# Nanobody substitutions against phosphoribosylformylglycinamidine synthase

A helical arginine is the landmark of this site on phosphoribosylformylglycinamidine synthase from Heliomicrobium: the starting nanobody reaches it with both CDR1 and CDR2. All structures and binding effects here are computed, not measured.

Target sequence: MVKAKVIITVKTGFRDPQREALEQRLRKGGEGSNPRAASSPLFTRNGSGLPAAPAIPVVPAGLRTGRYVEFLVDTDDMEAARRQAEEFCRQRLLNEVLEAFTCEIEPLSN

Starting nanobody: QVQLQESGGGLVQPGGSLRLSCAASGTTLSLNVVGWYRQAPGKERELVASINALDHTLYAESVEGRFTISRDNVKNTLYLQMNSLKPEDTAMYYCRDNATKSWGQGTQVTVSS

Here is the predicted structure of the unmutated complex.
């Protein structure tokens, strides 16, 4: 038996309402989050008040979301396992008109 | 033998509603990726809505918020609830079962003012 590890995402260039909603929430939270905290008189203890450099943007570039599914395939033939796993995905888990997927096959048997 | 039979199409005024049905035999819709497609005269067939075995749904941008795909596992029937219909929704509507690569014969939806 082998393991199929599948990642499913909305195709690049297509709208993804869940990703868009998350980006909007992060953008609003980052823009409206206490912008005065670092510059208020209570926080200017050394007289500079300069904020630390940000580690990451409020909305990182290239943000994507997706689904992970894994399952076992009852065969030792890696190429047959890939074909069977991919066909299972197309039949039951995703629609390739709007979604893309990657499928990795991982041996389990000794 | 797989059979898909659409029904529920008709003539409706803009802003109206229709509910399409697709009764299936020879396949179990709840286990498969199934969906509604439409084809207007002179255009290519396009995906309208899709639902998979995990009940995840996908919609074309043009129908998002107006149409709802669902299914009844006991009756083995796929549905499309169409609200706020527009003249641009006029088309022949087909159901498809991706697991069997089967199509129904289609049901006509006409939205005219």
């Amino acid at each position: 038996m082998v393991k199929a590890k599948v990642i499913i995402t909305v195709k690049t260039g297509f709208r993804d309402p869940q990703r868009e909603a998350l980006e909007q929430r992060l953008r609003k939270g980052g823009e409206g989050s206490n912008p005065r905290a670092a510059s208020s008189p209570l926080f200017t203890r050394n007289g500079s008040g300069l904020p630390a450099a940000p580690a990451i943007p409020v909305v990182p570039a290239g943000l994507r979301t997706g689904r992970y599914v894994e399952f076992l395939v009852d065969t030792d033939d890696m190429e047959a396992a890939r074909r069977q796993a991919e066909e299972f995905c197309r039949q039951r888990l995703l629609n390739e008109v709007l979604e893309a997927f990657t499928c990795e096959i991982e041996p389990l048997s000794n | 033998q797989v059979q898909l039979q659409e029904s529920g199409g008709g003539l409706v005024q803009p802003g109206g509603s229709l509910r399409l049905s697709c009764a299936a035999s020879g396949t179990t819709l709840s286990l498969n990726v199934v969906g509604w497609y439409r084809q207007a005269p002179g255009k290519e067939r396009e995906l309208v809505a899709s639902i998979n075995a995990l009940d995840h749904t996908l919609y074309a941008e043009s129908v998002e918020g107006r149409f709802t795909i669902s299914r009844d596992n006991v009756k083995n029937t796929l549905y499309l609830q169409m609200n706020s219909l527009k003249p641009e929704d006029t088309a022949m509507y087909y159901c498809r079962d991706n697991a069997t690569k089967s199509w129904g014969q289609g049901t006509q939806v006409t939205v005219s003012s």

Numbering is sequential along each chain, not by an antibody scheme. Every substitution is in the nanobody, whose starting sequence is the first running best.

## Valine 33 to phenylalanine, serine 50 to threonine, leucine 58 to isoleucine

Is this binder improved by these substitutions?

Prediction: It appears not; binding worsens greatly. Val33 in CDR1 nestles against target residues Gln91 through Asn95, while in CDR2 Ser50 hydrogen-bonds to target Asn95 and Leu58 touches target Leu98 and Glu99. The variant finds no reliable placement. Phenylalanine may crowd the site, but no substitution is tested alone.

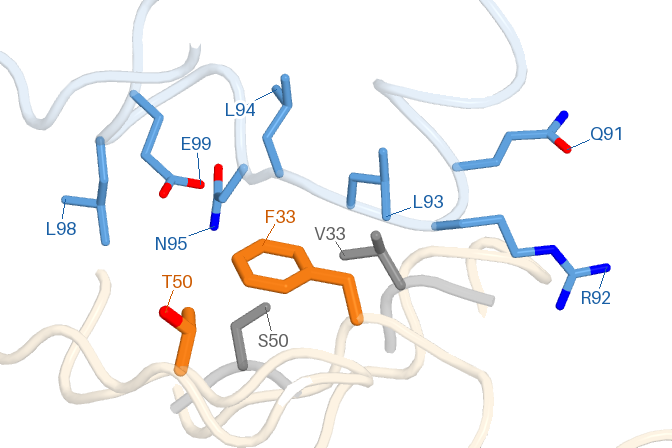
Substitutions at 33 and 50 near target Gln91 through Asn95, with old side chains gray, new ones orange and target residues blue. In every panel, a dashed line is a polar contact in that particular model; the text goes by what most predictions agree on, which may be fewer bonds.

## Leucine 54 to arginine

Does this variant show enhanced affinity over the running best?

Prediction: No, sharply diminished. Leu54 in CDR2 rests on target Leu93, and with arginine the binding mode becomes uncertain. A charge plausibly suits this greasy contact poorly, especially near target Arg67.

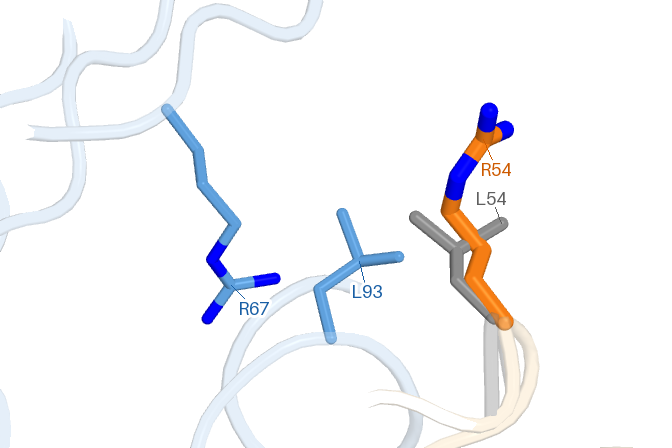
Leucine 54 to arginine, overlaid on the earlier pose, beside target Arg67 and Leu93.

## Threonine 28 to isoleucine, valine 33 to leucine, alanine 53 to phenylalanine

Relative to the running best, would these substitutions raise or lower binding?

Prediction: Lower it considerably, most likely. Thr28 in CDR1 makes no lasting contact, but Val33 and CDR2's Ala53 form backbone hydrogen bonds with target Gln91 and Arg92, respectively. No dependable complex emerges, perhaps because larger side chains hinder that close approach.

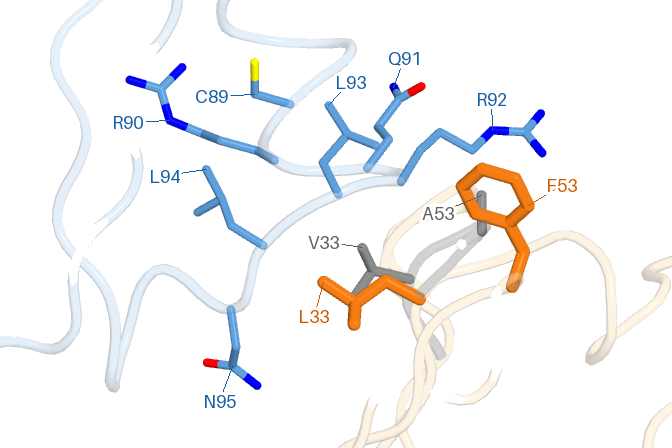
Substitutions at 33 and 53 near target Cys89 through Asn95.

## Asparagine 52 to threonine

Is this binder improved by threonine here?

Prediction: It appears so, and this becomes the running best. Asn52 in CDR2 hydrogen-bonds to the backbone of target Leu93. Threonine keeps only the packing against that leucine, and Ser50 loses its bond to target Asn95. The contacts do not explain the gain.

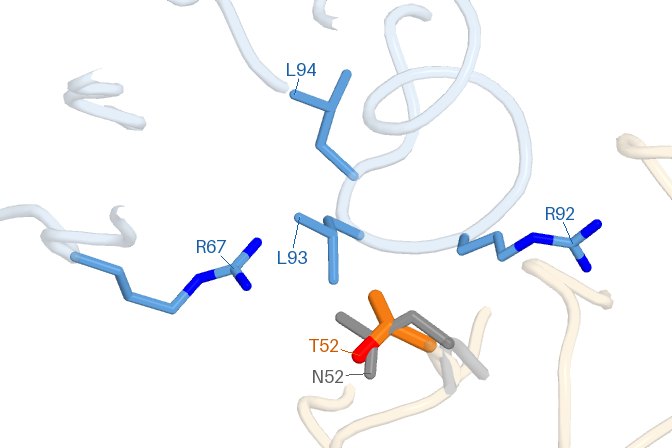
Asparagine 52 to threonine near target Arg67 and Leu93.

## Leucine 31 to tyrosine, valine 33 to leucine, alanine 53 to isoleucine

Does this variant show enhanced affinity?

Prediction: No, greatly diminished. Leu31 in CDR1 bonds to target Arg92 through its backbone, as Ala53 does. With all three side chains enlarged, the nanobody has no settled position. Crowding is plausible, though its source is unresolved.

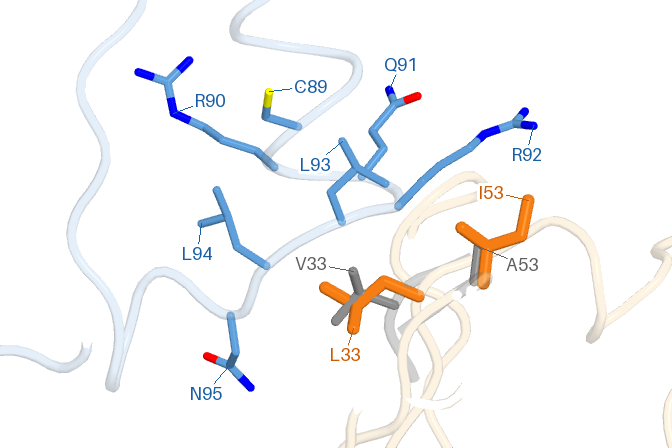
Substitutions at 33 and 53 beside target Arg92 and its neighbours.

## Valine 33 to tryptophan, histidine 56 to lysine, leucine 58 to phenylalanine

Would these substitutions be expected to raise or lower binding?

Prediction: Lower it steeply. Trp33 keeps the backbone bond to target Gln91 but leaves target Leu93 and Leu94. CDR2's residue 56 trades packing on target Arg67 for a hydrogen bond to target Gln18, and Phe58 loses target Glu99. Despite some new contacts, the framework pulls away: Tyr37 releases target Asn95, and Leu47 releases target Val97 and Leu98. The added bulk may shift the whole nanobody.

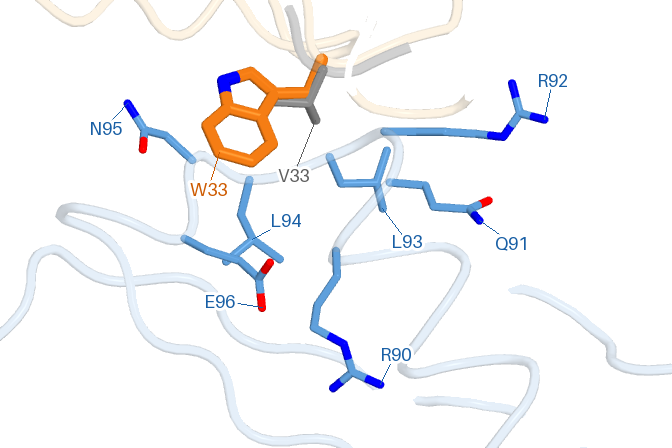
Valine 33 to tryptophan against target Arg90 through Glu96.

## Asparagine 98 to proline

Is this binder improved by proline here?

Prediction: It appears not; binding falls drastically. Asn98 in CDR3 only grazes target Arg90 and Asn95, yet the variant yields no trustworthy complex. Proline, rigid and lacking a backbone NH, may distort the loop.

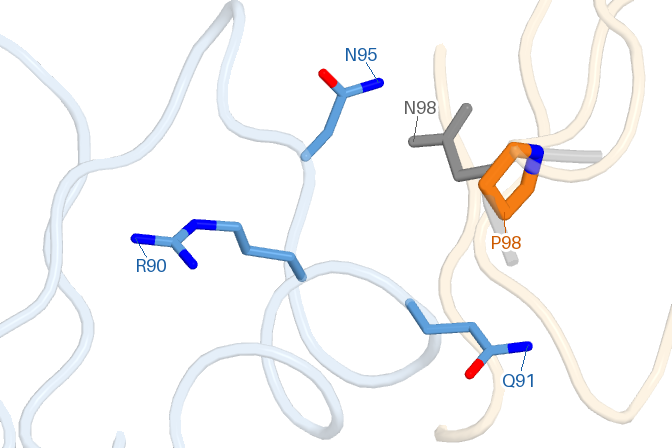
Asparagine 98 to proline near target Arg90, Gln91 and Asn95.

## Serine 50 to aspartate, histidine 56 to tryptophan, alanine 99 to valine

Is affinity enhanced in this variant?

Prediction: No, much diminished. Ser50, His56 and CDR3's Ala99 touch target Asn95, Arg67 and Gln91, respectively. The variant cannot be placed with confidence. Burying aspartate's charge could be costly, but the other substitutions may contribute.

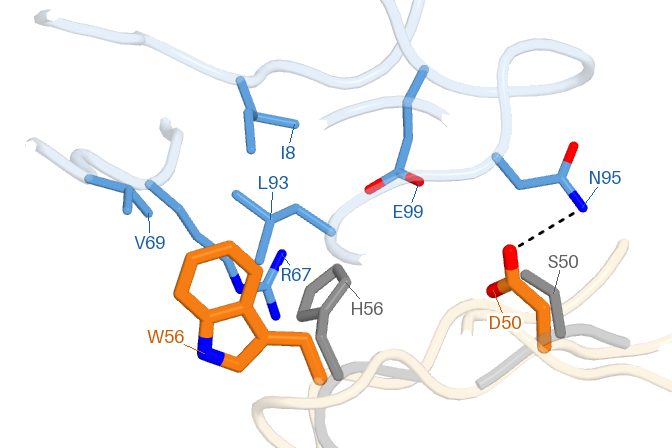
Substitutions at 50 and 56 near target Arg67, Asn95 and Glu99.

## Asparagine 98 to methionine

Relative to the running best, would methionine raise or lower binding?

Prediction: Lower it substantially, most likely. Met98 presses against target Asn95, whose hydrogen bond with Tyr37 disappears as one with Ser50 returns. The longer, nonpolar side chain seems to disturb this polar cluster.

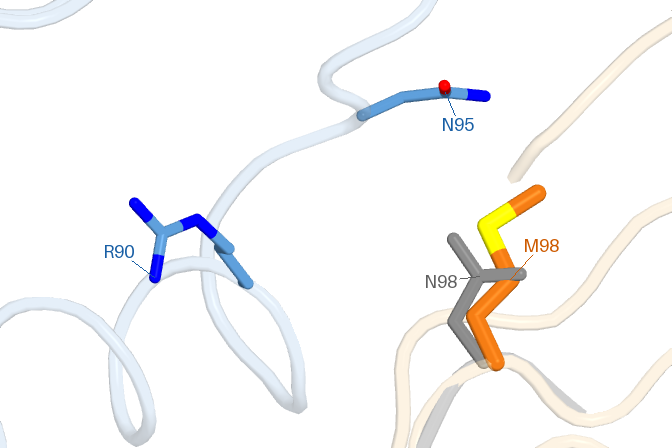
Asparagine 98 to methionine beside target Arg90 and Asn95.

## Valine 33 to threonine

Is this binder improved by threonine at 33?

Prediction: It appears so, and the substitution joins Thr52 in the running best. Thr33 keeps the backbone bond to target Gln91 and adds hydrogen bonds to the backbone of target Arg92, Leu93 and Leu94. Ser50 also regains its bond to target Asn95. Threonine has nearly valine's shape, and its hydroxyl probably satisfies backbone groups that a methyl merely covers.

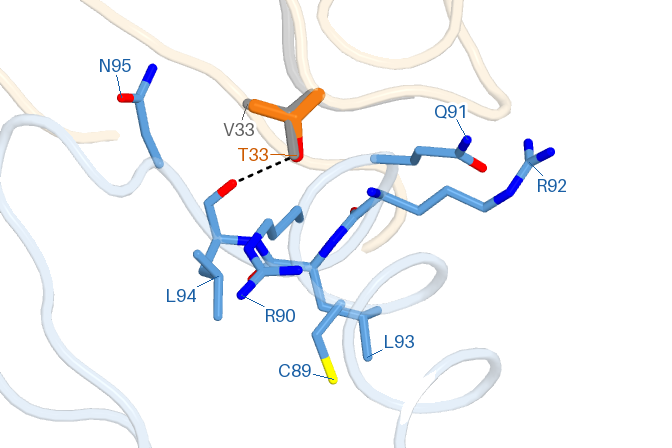
Valine 33 to threonine against target Cys89 through Asn95.

## Threonine 33 to alanine, threonine 52 to asparagine, asparagine 98 to aspartate

Does this variant show enhanced affinity?

Prediction: No, strongly diminished. Ala33 cannot make threonine's side-chain hydrogen bonds, and Ser50 lets go of target Asn95. Asn52 recovers its bond to target Leu93, while Asp98 stays marginal. Losing the hydroxyl at 33 likely matters, though it is not isolated.

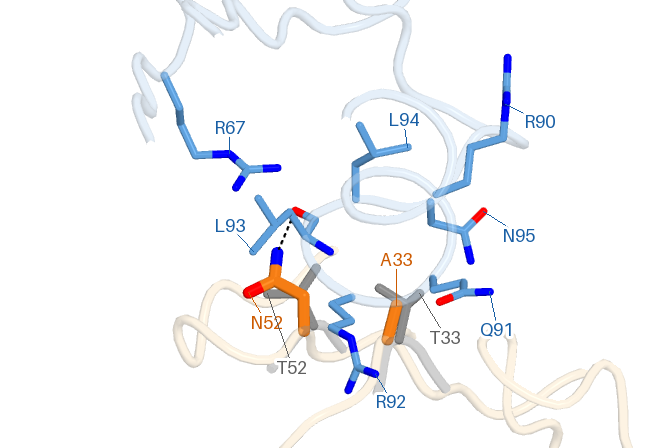
Substitutions at 33 and 52 near target Arg67 and Arg90 through Asn95.

## Leucine 31 to isoleucine

Would isoleucine be expected to raise or lower binding?

Prediction: Neither; binding likely stays about the same, so Leu31 remains. Both residues reach target Arg92 through their backbone, which may make the side chain's branching unimportant.

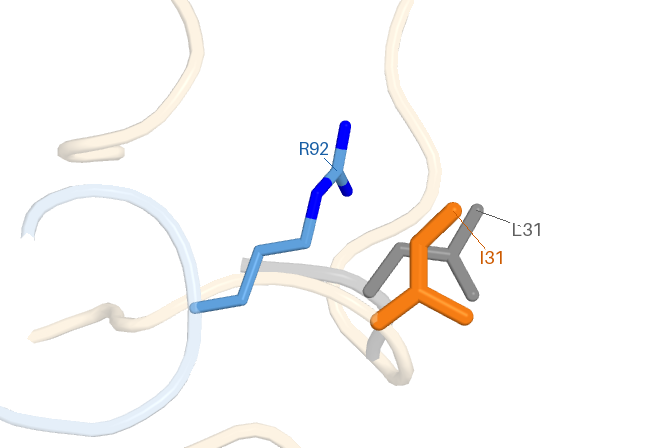
Leucine 31 to isoleucine beside target Arg92.

## Threonine 33, threonine 52 and leucine 54, each to asparagine

Is this binder improved by these substitutions?

Prediction: It appears not; binding worsens severely. All three original residues contact target Leu93, and no convincing arrangement survives their replacement. Amides may reproduce neither the hydroxyl's geometry at 33 nor the nonpolar cover at 54.

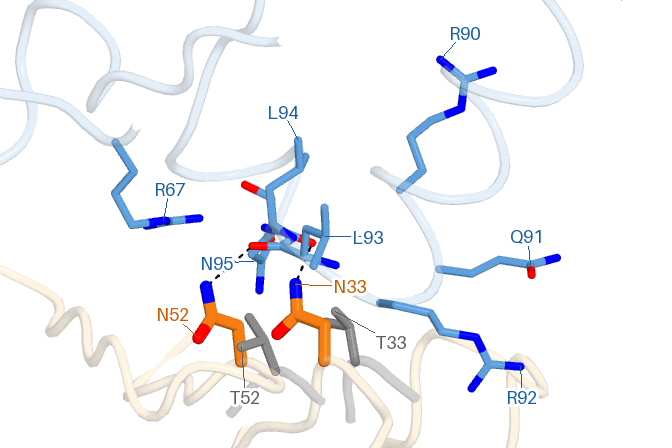
Asparagines at 33 and 52 near target Arg92 through Asn95.

## Serine 50 to threonine, threonine 52 to serine, alanine 99 to arginine

Does this variant show enhanced affinity over the running best?

Prediction: Yes, enhanced, and all three substitutions carry forward. Thr50 preserves the hydrogen bond to target Asn95. Ser52 stays on target Leu93 but leaves target Leu94, which Thr33 now touches. Arg99 lies against target Gln91, although near the like-charged target Arg92. Leu58 gains target Pro17, and Asn98 gains target Gln91. The fit may be snugger overall, but no single substitution can be credited.

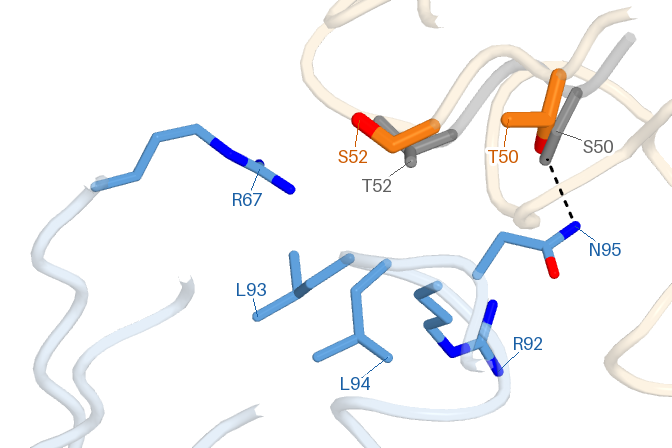
Substitutions at 50 and 52 near target Leu93, Leu94 and Asn95.

## Arginine 99 to isoleucine

Relative to the running best, would isoleucine raise or lower binding?

Prediction: Lower it, most likely, so Arg99 stays. Ile99 removes the like-charge pairing and touches target Gln91 and Arg92, while Asn98 gains a bond to the backbone of target Arg90. These apparently helpful changes leave the loss unexplained.

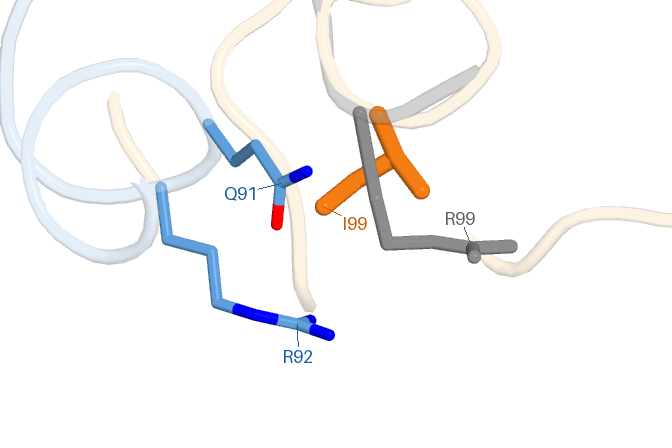
Arginine 99 to isoleucine beside target Gln91 and Arg92.

## Arginine 99 to lysine

Is this binder improved by lysine here?

Prediction: It appears not; little changes, and arginine is retained. Lys99 makes the same new contacts as isoleucine, including Asn98's extra bond, but keeps the positive charge. The comparison suggests that a long, charged side chain suits this position despite target Arg92.

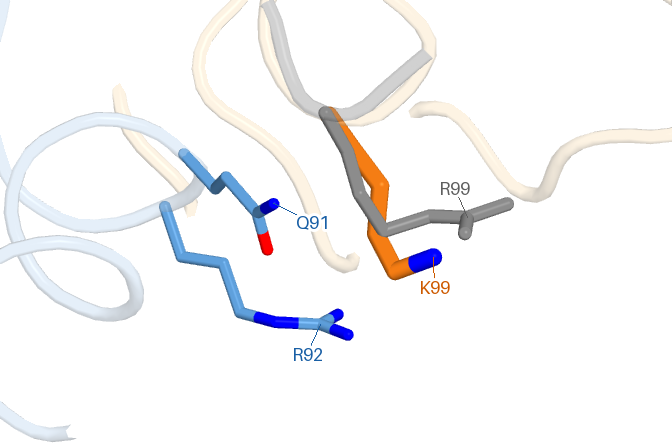
Arginine 99 to lysine beside target Gln91 and Arg92.

## Alanine 53 to tryptophan

Does this variant show enhanced affinity?

Prediction: No, diminished. Trp53 keeps the backbone bond to target Arg92 and spreads onto target Leu93. Ser52 gains a bond to that leucine's backbone, and nanobody Lys101 forms a salt bridge with target Glu87. However, Asn32 loses its bond to target Arg92, and Leu54 loses target Leu93. The ring seems to displace contacts worth more than those it brings.

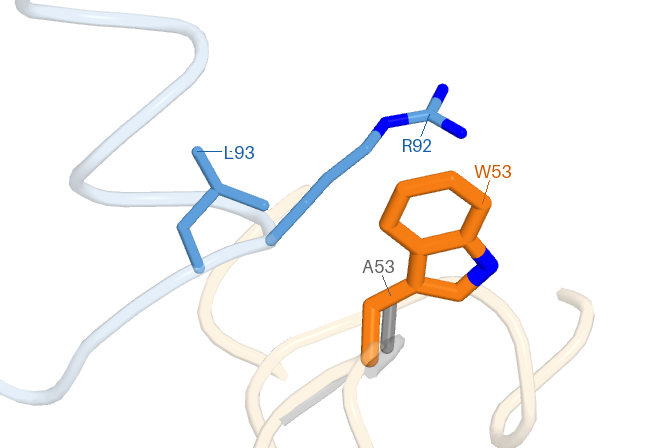
Alanine 53 to tryptophan against target Arg92 and Leu93.

## What this target wants from a binder

The best design carries Thr33, Thr50, Ser52 and Arg99. Its modelled interface is confident, and it is predicted to bind far better than the start.

Final nanobody: QVQLQESGGGLVQPGGSLRLSCAASGTTLSLNTVGWYRQAPGKERELVATISALDHTLYAESVEGRFTISRDNVKNTLYLQMNSLKPEDTAMYYCRDNRTKSWGQGTQVTVSS

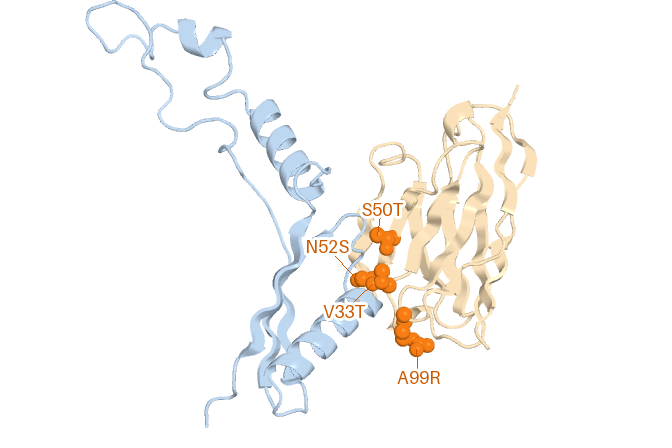
The final complex, with the target pale blue, the nanobody pale orange and side chains that differ from the start as orange spheres.

The predictions favor a close, polar fit along target Gln91 through Asn95. Nanobody position 33 does best with threonine, whose hydroxyl can reach the target's backbone. Tyr37 and a small hydroxyl side chain at 50 hold target Asn95, while Asn32 and the backbones of 31 and 53 hold target Arg92. Small residues suit 52 and 53, asparagine suits 98, and arginine or lysine suits 99. Leucines at 47, 54 and 58 cover target Val97, Leu93 and Leu98, respectively.

The predictions disfavor arginine at 54, tryptophan at 53, proline or methionine at 98, and isoleucine at 99. Bulk at 33 also looks harmful, though it appears only alongside other substitutions. New contacts are a poor bargain when they displace those that already hold the nanobody in place.